# Fitting a nanobody to an RloB family protein

A helical glutamate stands out at this site on a Bradyrhizobium RloB family protein: our starting nanobody hydrogen-bonds to it and flanks it with aromatic rings.

Target: MELRPSTFMRVRRLRSRAQLSFATSIAFSNSEDGIENLLDDTRRRRAVRDPKRRFLVVCEGKNSEPAYLRALARWADIIIDVIAAAGTPEVIAKKAIEEATSRGVIGRRRAKLLWYERTDEVWAVFDRDEHKYYEEALRLCEQNGIGIGRSNPCFEVWIVLHFEDFHRPDDRDKVFDHLCNLCPGYEEGKGKKVDFDELLKNLNAAEERAEAQLAARSNEGSEHNPPSTTFFMLTRSVRRKTK

Starting binder: QVQLQESGGGLVAAGGSLRLSCAASGNTSLIRTMGWYRQAPGKERELVASISKYGVTRYADSVKGRFTISRDNAKNTVYLAMASLKPEDTAVYYCAALDIFNEGWGFEDPEYYDYWGQGTQVTVSS

Predicted starting complex, target first:
């Protein structure tokens, strides 16, 4: 008698970024949403074949992030749209906001999103390294509900974590050299010859190591200090079932 | 892990002011965002205000201009200054916190908050 149906359902649906963007627009758990009632029976006939969740990731296009994300999309059986943006974290964040707005994920268009209008989450993926506008990028993303896949000094920290714990405050070049030793065939700025499908077999371990790495940096004074990454938050969000 | 303790609730006349405090203890280095939610009888819990460790604030439309959230990181304490209180502000006010591992970047959905206080009653009399 004390347990409400909504309390029980919330336990099942905790921690969804798609639901956060989605909850500002519609309540997808559904029977009380007037938009849901107005949609034709096509959605109900397709319930067994729910549309794949769709993520948009804006990142610098020269590196291994796009290839990794394509493998992740295959591995998780979801759609990940990747948009390359040149330059600094602030440019990447602004591009992510622009795309989220144009796709109706944020802004005035969010007020009446339908389930089939379905970019579920937007993420900005960028390196800390020595970028001057990093803090502004963080604020812009947070203000606009954009997920943050940041790595310090670089994305290769995330790849190293698929092999081992990593806590040395190496610069970008040293991280790259270390990764080349762990992962034969990895090349500076490329990663395109890496079998990321094979690497993803270690994803659970990588996520745990990234969390421990981030906790260690936070306890030392700042979660932003090297080495650190929040990319595991994206991979965890991608893996979450929304039902 | 993290414990949250509210204080400062009570009874106040319409047009009056209150200041709520929420002190965090435990593994507070892991806290990213703190905020205040409220629940009136028969209503769902709703965001009042939140503040991240980056200084990003959010307010419910119904409290903008009347309430101010602030954060003292050295004391791990968040404050809600409430002014020009209305009877509609009557609710139980809950402190809530997100940790740095949280996958959610939105501040509005209570299902994303990892830690909750026990709540403090605010009653605004006509």
């Amino acid at each position: 008698m004390e347990l409400r149906p909504s309390t029980f359902m919330r336990v099942r649906r905790l921690r969804s970024r798609a639901q956060l963007s989605f909850a500002t627009s519609i309540a997808f758990s559904n029977s009380e949403d007037g938009i849901e009632n107005l949609l034709d029976d096509t959605r109900r006939r397709r319930a067994v074949r729910d549309p794949k969740r769709r993520f948009l990731v804006v990142c610098e296009g020269k590196n291994s992030e796009p290839a990794y994300l394509r493998a992740l999309a295959r591995w998780a059986d979801i759609i990940i749209d990747v948009i390359a943006a040149a330059g600094t974290p602030e440019v990447i964040a602004k591009k992510a906001i622009e795309e989220a707005t144009s796709r109706g994920v944020i802004g005035r268009r969010r007020a009446k999103l339908l389930w089939y209008e379905r970019t579920d989450e937007v993420w900005a993926v960028f390196d800390r390294d020595e970028h001057k506008y990093y803090e502004e990028a963080l604020r812009l993303c947070e203000q606009n509900g954009i997920g943050i896949g940041r790595s310090n000094p670089c994305f290769e920290v995330w790849i190293v974590l698929h092999f081992e714990d990593f806590h040395r405050p190496d610069d970008r070049d040293k991280v790259f050299d270390h990764l080349c030793n762990l992962c034969p065939g990895y090349e500076e700025g490329k990663g395109k010859k890496v079998d990321f499908d094979e690497l993803l077999k270690n994803l659970n371990a990588a996520e745990e190591r990234a969390e421990a790495q981030l906790a260690a940096r936070s306890n030392e004074g700042s979660e932003h200090n090297p080495p650190s990454t929040t990319f595991f938050m994206l991979t965890r969000s991608v893996r979450r079932k929304t039902k | 892990q993290v414990q949250l303790q509210e204080s400062g609730g009570g009874l106040v006349a319409a047009g009056g002011s209150l200041r709520l405090s929420c002190a965090a203890s435990g593994n507070t280095s892991l806290i990213r965002t703190m905020g205040w939610y409220r629940q009136a009888p028969g209503k769902e819990r709703e965001l009042v205000a939140s503040i991240s460790k980056y200084g990003v604030t959010r307010y419910a439309d119904s409290v903008k201009g009347r309430f101010t959230i602030s954060r003292d990181n050295a004391k791990n304490t968040v404050y809600l200054a409430m002014a020009s209180l209305k009877p509609e502000d009557t609710a139980v006010y809950y402190c809530a916190a997100l940790d740095i591992f949280n996958e959610g970047w939105g501040f509005e959905d209570p299902e994303y908050y990892d830690y909750w206080g026990q709540g403090t009653q605010v009653t605004v009399s006509s």

That glutamate is target E142. Numbering is sequential along each chain, and residues belong to the binder unless marked as the target's. All structures and binding changes here are computed, not measured in a lab. The reference is the best design so far.

## Candidate 1

In CDR3, N102 grazes target M233, Y112 grazes target R15, and G104 has no steady partner. Is the N102→D/G104→E/Y112→W variant expected to bind worse?

Prediction: Yes, worse. No reliable pose emerges, so we cannot tell whether the added acids or the larger ring are responsible.

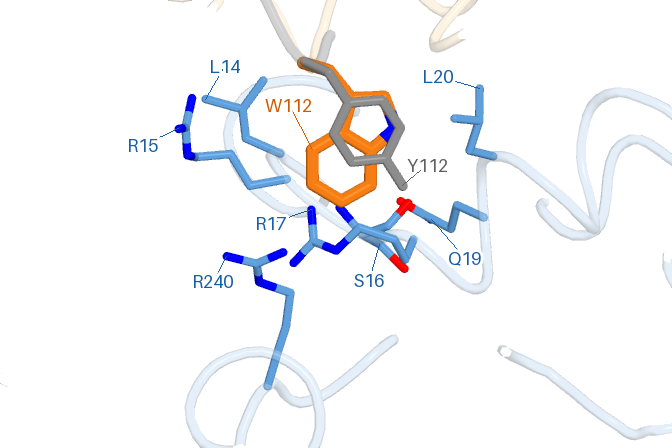
Y112→W overlaid on the earlier pose near target R15, with the old side chain gray, the new orange and the target blue. Here and below, any dashes link polar atoms that lie close in one sampled model; the description keeps to bonds found in a majority of the models.

## Candidate 2

F101 rests against target E211, L214 and A215. L30 brushes target S218 and N219, and T33 target E142. How would you rate L30→I/T33→D/F101→Y/Y112→R for predicted binding?

Prediction: Harmful, most likely. The binder's placement is uncertain. Perhaps D33 repels target E142, or tyrosine's hydroxyl suits the largely nonpolar patch poorly.

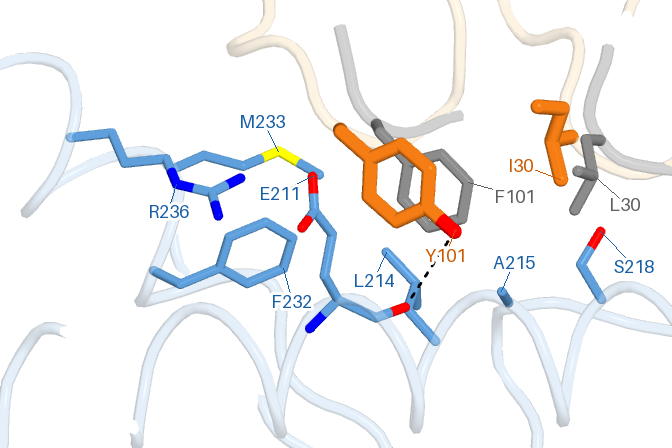
F101→Y/L30→I with target E211, L214, A215 and S218.

## Candidate 3

S29, in CDR1, shares a backbone hydrogen bond with target S218; E108 has no lasting contact. Does S29→Q/E108→M compromise modelled recognition?

Prediction: No, recognition improves, and both mutations carry forward. Q29 keeps that bond, packs against target S218 and hydrogen-bonds to target N219, so its longer reach plausibly helps. M108 stays free, and the shifted pose separates W105 from target W123.

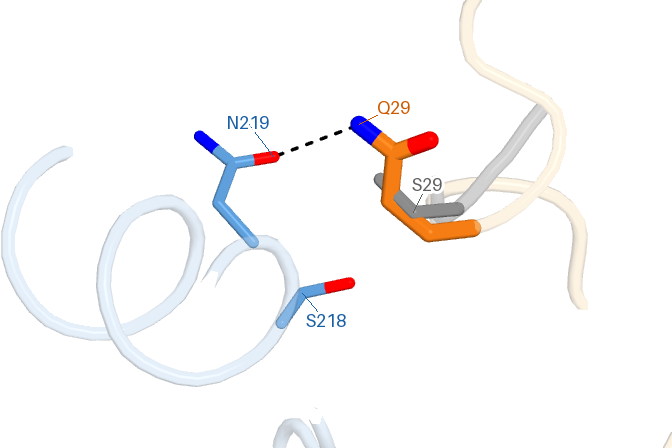
S29→Q with target S218 and N219.

## Candidate 4

V56 lies against target R139, E142 and Q143, and E103 against target M233; G106 lacks a partner. Following V56→L/E103→T/G106→L, how should binding compare with the reference?

Prediction: It binds worse, without a dependable pose. Leucine may crowd the helix, or threonine may reach too short.

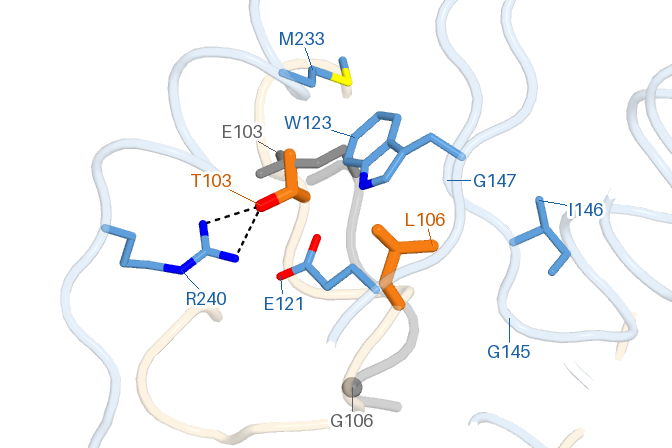
E103→T/G106→L with target W123, G145, M233 and R240.

## Candidate 5

I100 packs against target L214 and E223, while G104 and Y112 make no steady contact. Would I100→K/G104→D/Y112→S leave predicted binding any different?

Prediction: Yes, far weaker. No trustworthy pose remains. Placing a charge against target L214 may be costly, though the other mutations could contribute.

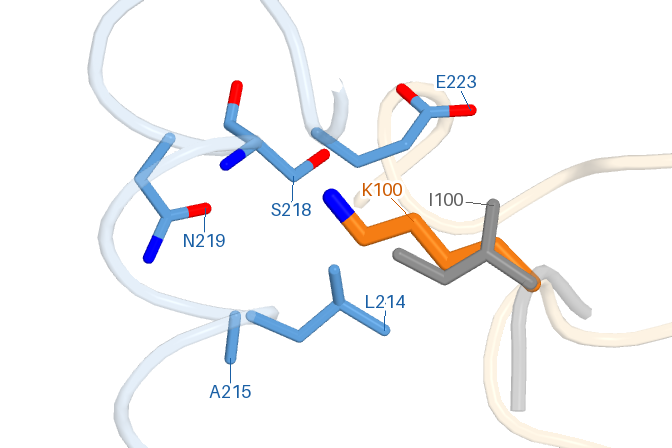
I100→K overlaid on the earlier pose near target L214 and E223.

## Candidate 6

Neither G104 nor Y112 holds the target steadily. Is computed binding better after G104→F/Y112→G, or not?

Prediction: Better, yes, and this becomes the reference. F104 only grazes target R240, and G112 stays free. The pose shifts, bringing W105 against target W123, G147 and I148 while R32 loses its salt bridge to target E142. The benefit may come indirectly, through tryptophan's packing.

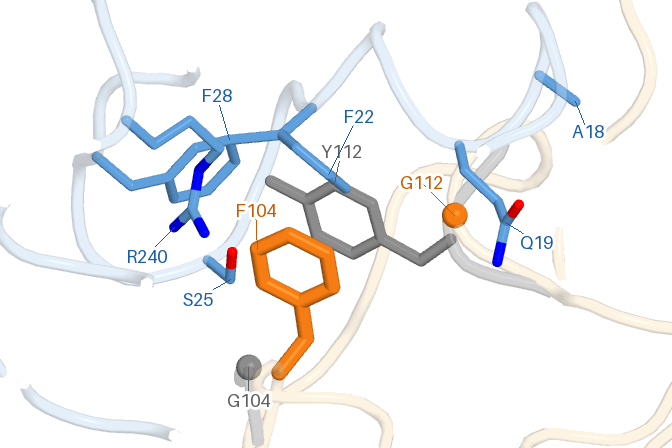
G104→F/Y112→G near target F22 and R240, with the old binder overlaid on the new pose.

## Candidate 7

R58 hydrogen-bonds to the backbone of target E142. L30 brushes target S218 and N219, G106 brushes target G145, and E111 is unengaged. Is the L30→I/R58→K/G106→E/E111→D variant expected to bind worse?

Prediction: No, better, and all four are kept. After a shift, K58 packs against target Q143, I30 grazes target S218, D111 grazes target R12 and S16, and E106 is free. Lysine may fit the helix end better, but nothing isolates it.

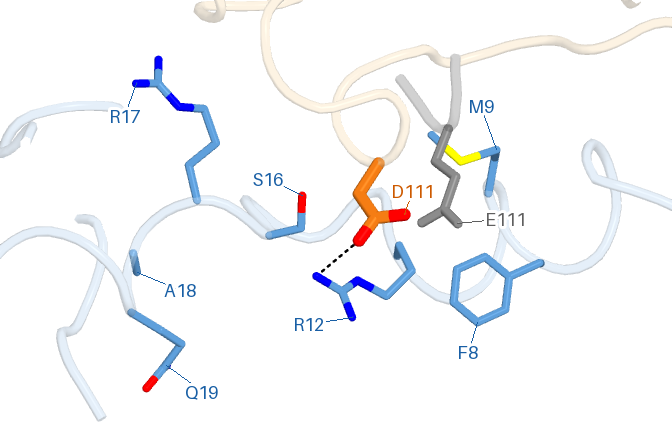
E111→D with target R12 and S16.

## Candidate 8

D99 has no stable partner, and N102 just reaches target M233. How would you rate D99→N/N102→G for predicted binding?

Prediction: Very harmful, most likely. Neither new residue engages the target. F104 moves onto target W123, G147 and I148, while E103 leaves target M233 and S237, and W105 leaves target I146. CDR3 seems to settle less favorably.

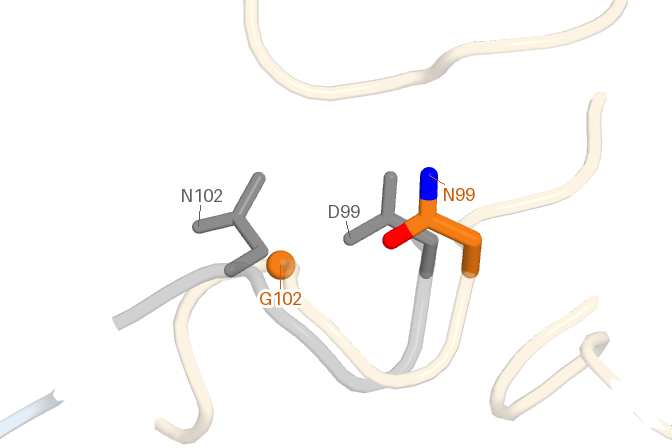
D99→N/N102→G, with no target residue near enough to draw.

## Candidate 9

In CDR2, S52 hydrogen-bonds to target E142. Y54 packs against target L138, E142 and H224, hydrogen-bonding to the last. Does S52→G/Y54→H compromise modelled recognition?

Prediction: Yes, severely. G52 merely skims target E142, and H54 lies against target L138, R139 and E142. K53, H54 and V56 gain backbone hydrogen bonds with that glutamate, apparently too little to replace two hydroxyls and the contact with target H224.

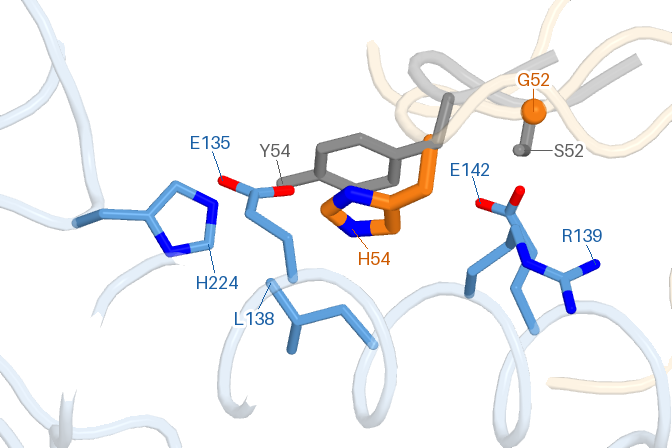
S52→G/Y54→H with target L138, E142 and H224.

## Candidate 10

I100 sits against target L214 and E223, I30 skims target S218, and T57 and G112 are unengaged. Following I30→L/T57→I/I100→H/G112→A, how should binding compare with the reference?

Prediction: It binds far worse, with no credible placement. A second polar replacement of I100 suggests that this patch prefers an aliphatic side chain, although neither came alone.

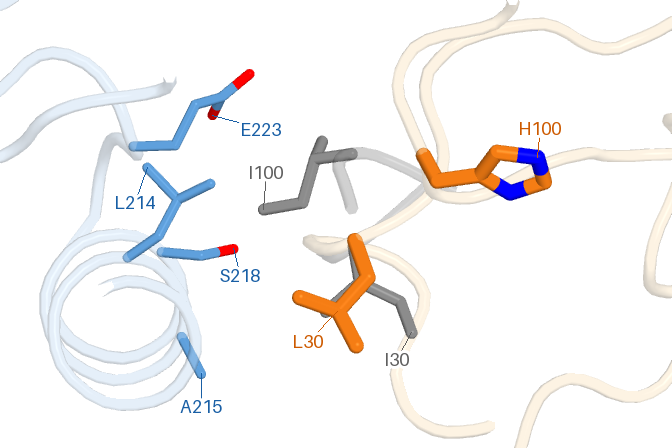
I100→H/I30→L overlaid on the earlier pose near target L214, S218 and E223.

## Candidate 11

N102 lightly touches target M233; Y113 and D114 lack steady contacts. Would N102→G/Y113→I/D114→N leave predicted binding any different?

Prediction: Yes, stronger, and all three carry forward. Their own contacts hardly change, but the pose does. R32 regains target E142, and K58 packs against target F22 and bonds to its backbone. Y54, E103 and W105 lose packing with target H224, S237 and I146, respectively. N102→G also appears in candidate 8, so its companions seem to matter.

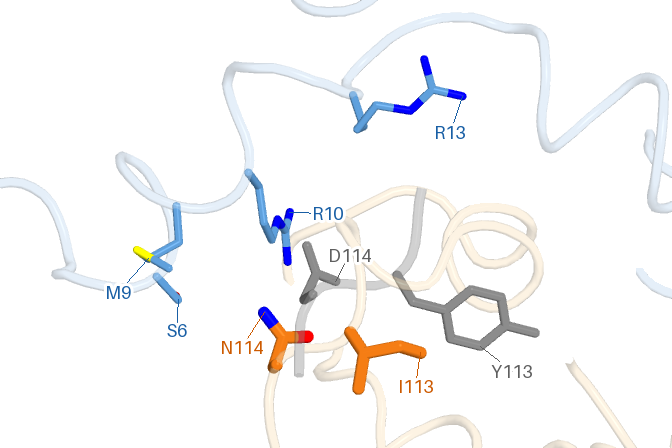
Y113→I/D114→N with target M9, R10 and R13.

## Candidate 12

W105 nestles among target A18, Q19, F22, W123 and G147, while D111 has no lasting partner. Is computed binding better after W105→I/D111→L, or not?

Prediction: No, it is far worse. Neither replacement holds the target. Y54 gains a backbone hydrogen bond with target R139, but K58 loses target F22 and E103 loses target W123. Isoleucine probably cannot cover the surface that the broad indole does.

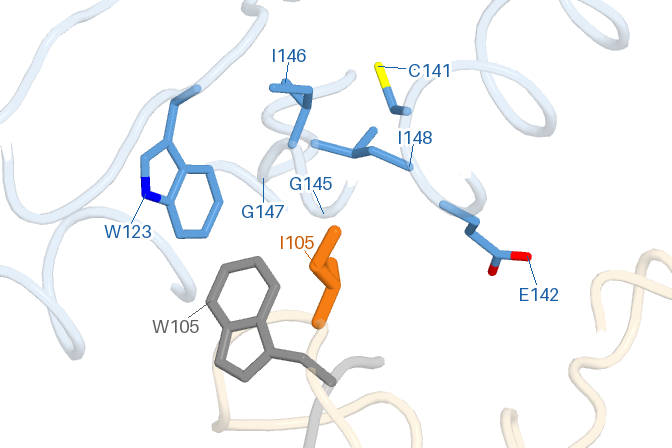
W105→I with target W123 and G147.

## Candidate 13

L98 and D99, early in CDR3, make no steady target contact. Is the L98→V/D99→N variant expected to bind worse?

Prediction: No, better, and both are kept. Neither engages the target, so the effect is presumably through loop shape. E103 now bonds to the backbone of target I148 and E106 forms a salt bridge with target R240, while K58 and F104 release target F22. D99→N, too, seems to depend on context.

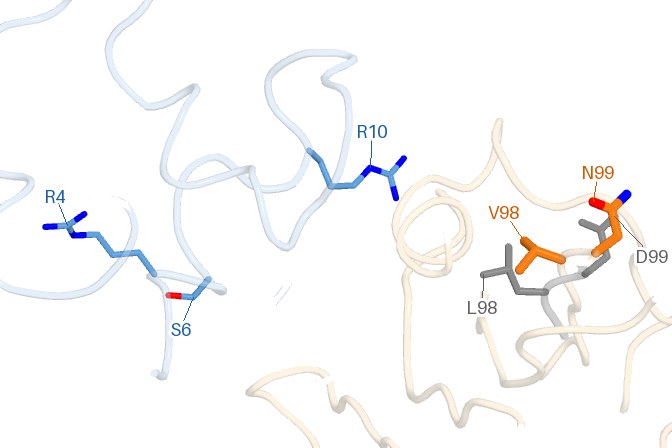
L98→V/D99→N with target R4, S6 and R10.

## Candidate 14

Q29 packs against target S218 and shares a backbone hydrogen bond with it; F101 covers target E211, L214 and A215. How would you rate Q29→S/F101→R for predicted binding?

Prediction: Very harmful, most likely, and the pose is unresolved. Since the starting design accommodates S29, the likelier cause is arginine's charge on a largely nonpolar patch.

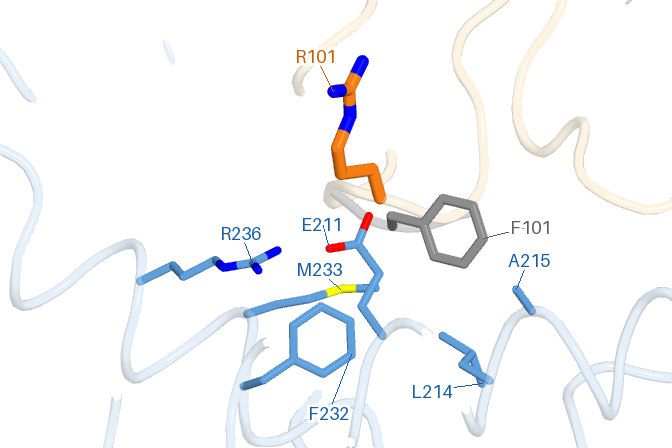
F101→R with target E211, L214, A215 and R236.

## Candidate 15

W105 lies against target W123 and G147, and M108 is unengaged. Does W105→Y/M108→Y compromise modelled recognition?

Prediction: Yes, recognition is compromised. In a shifted pose, Y105 only skims target E121 and S237, and Y108 finds no partner. An aromatic ring alone seems insufficient; tryptophan's size probably matters.

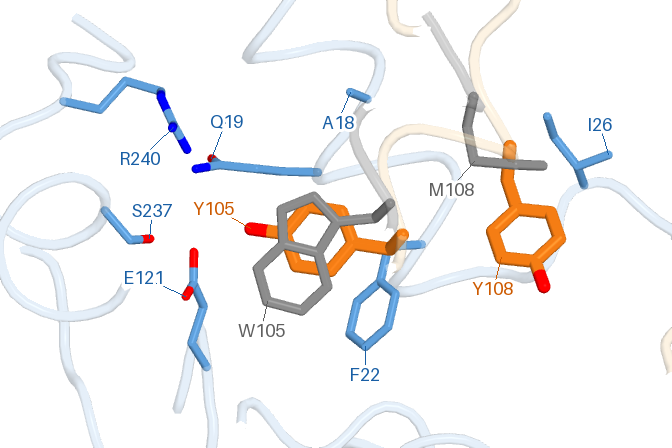
W105→Y/M108→Y with target F22, E121 and S237.

## What this target wants

Candidate 13 is the overall best, with a confidently modelled interface and far better predicted binding than the start.

Final binder: QVQLQESGGGLVAAGGSLRLSCAASGNTQIIRTMGWYRQAPGKERELVASISKYGVTKYADSVKGRFTISRDNAKNTVYLAMASLKPEDTAVYYCAAVNIFGEFWEFMDPDGINYWGQGTQVTVSS

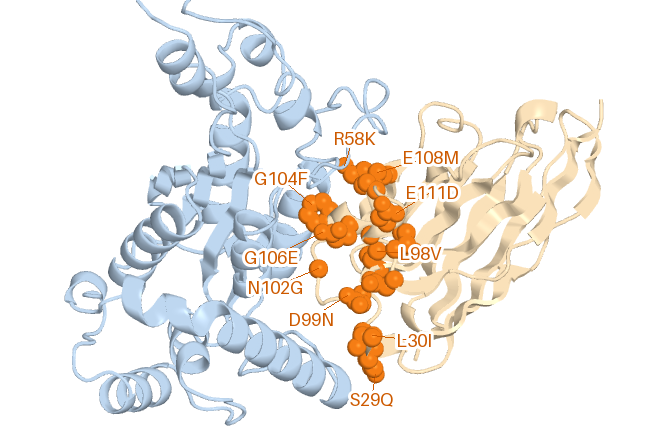
The final complex, target pale blue and binder pale orange, with side chains that differ from the start as orange spheres.

Around target E142, the predictions favor hydroxyls at S52 and Y54, compact packing from V56 and a positive charge at R32. K58 bonds to the backbone of target Q143, and the long, polar Q29 meets target S218.

They also favor nonpolar cover for target L214, from aliphatic I100 and aromatic F101. W105 supplies a large ring against target W123 and G147, and F104 another against target E142, G145 and I146, while E103 reaches the backbone of target I148. Salt bridges join K53, E106 and D111 to target E223, R240 and R13, respectively.

The predictions discourage polar or charged replacements at binder positions 100 and 101, smaller side chains at 105, and removing the CDR2 hydroxyls. Each preference is an inference from combined mutations. CDR3 positions with little direct contact appear worth varying, provided those anchors stay in place.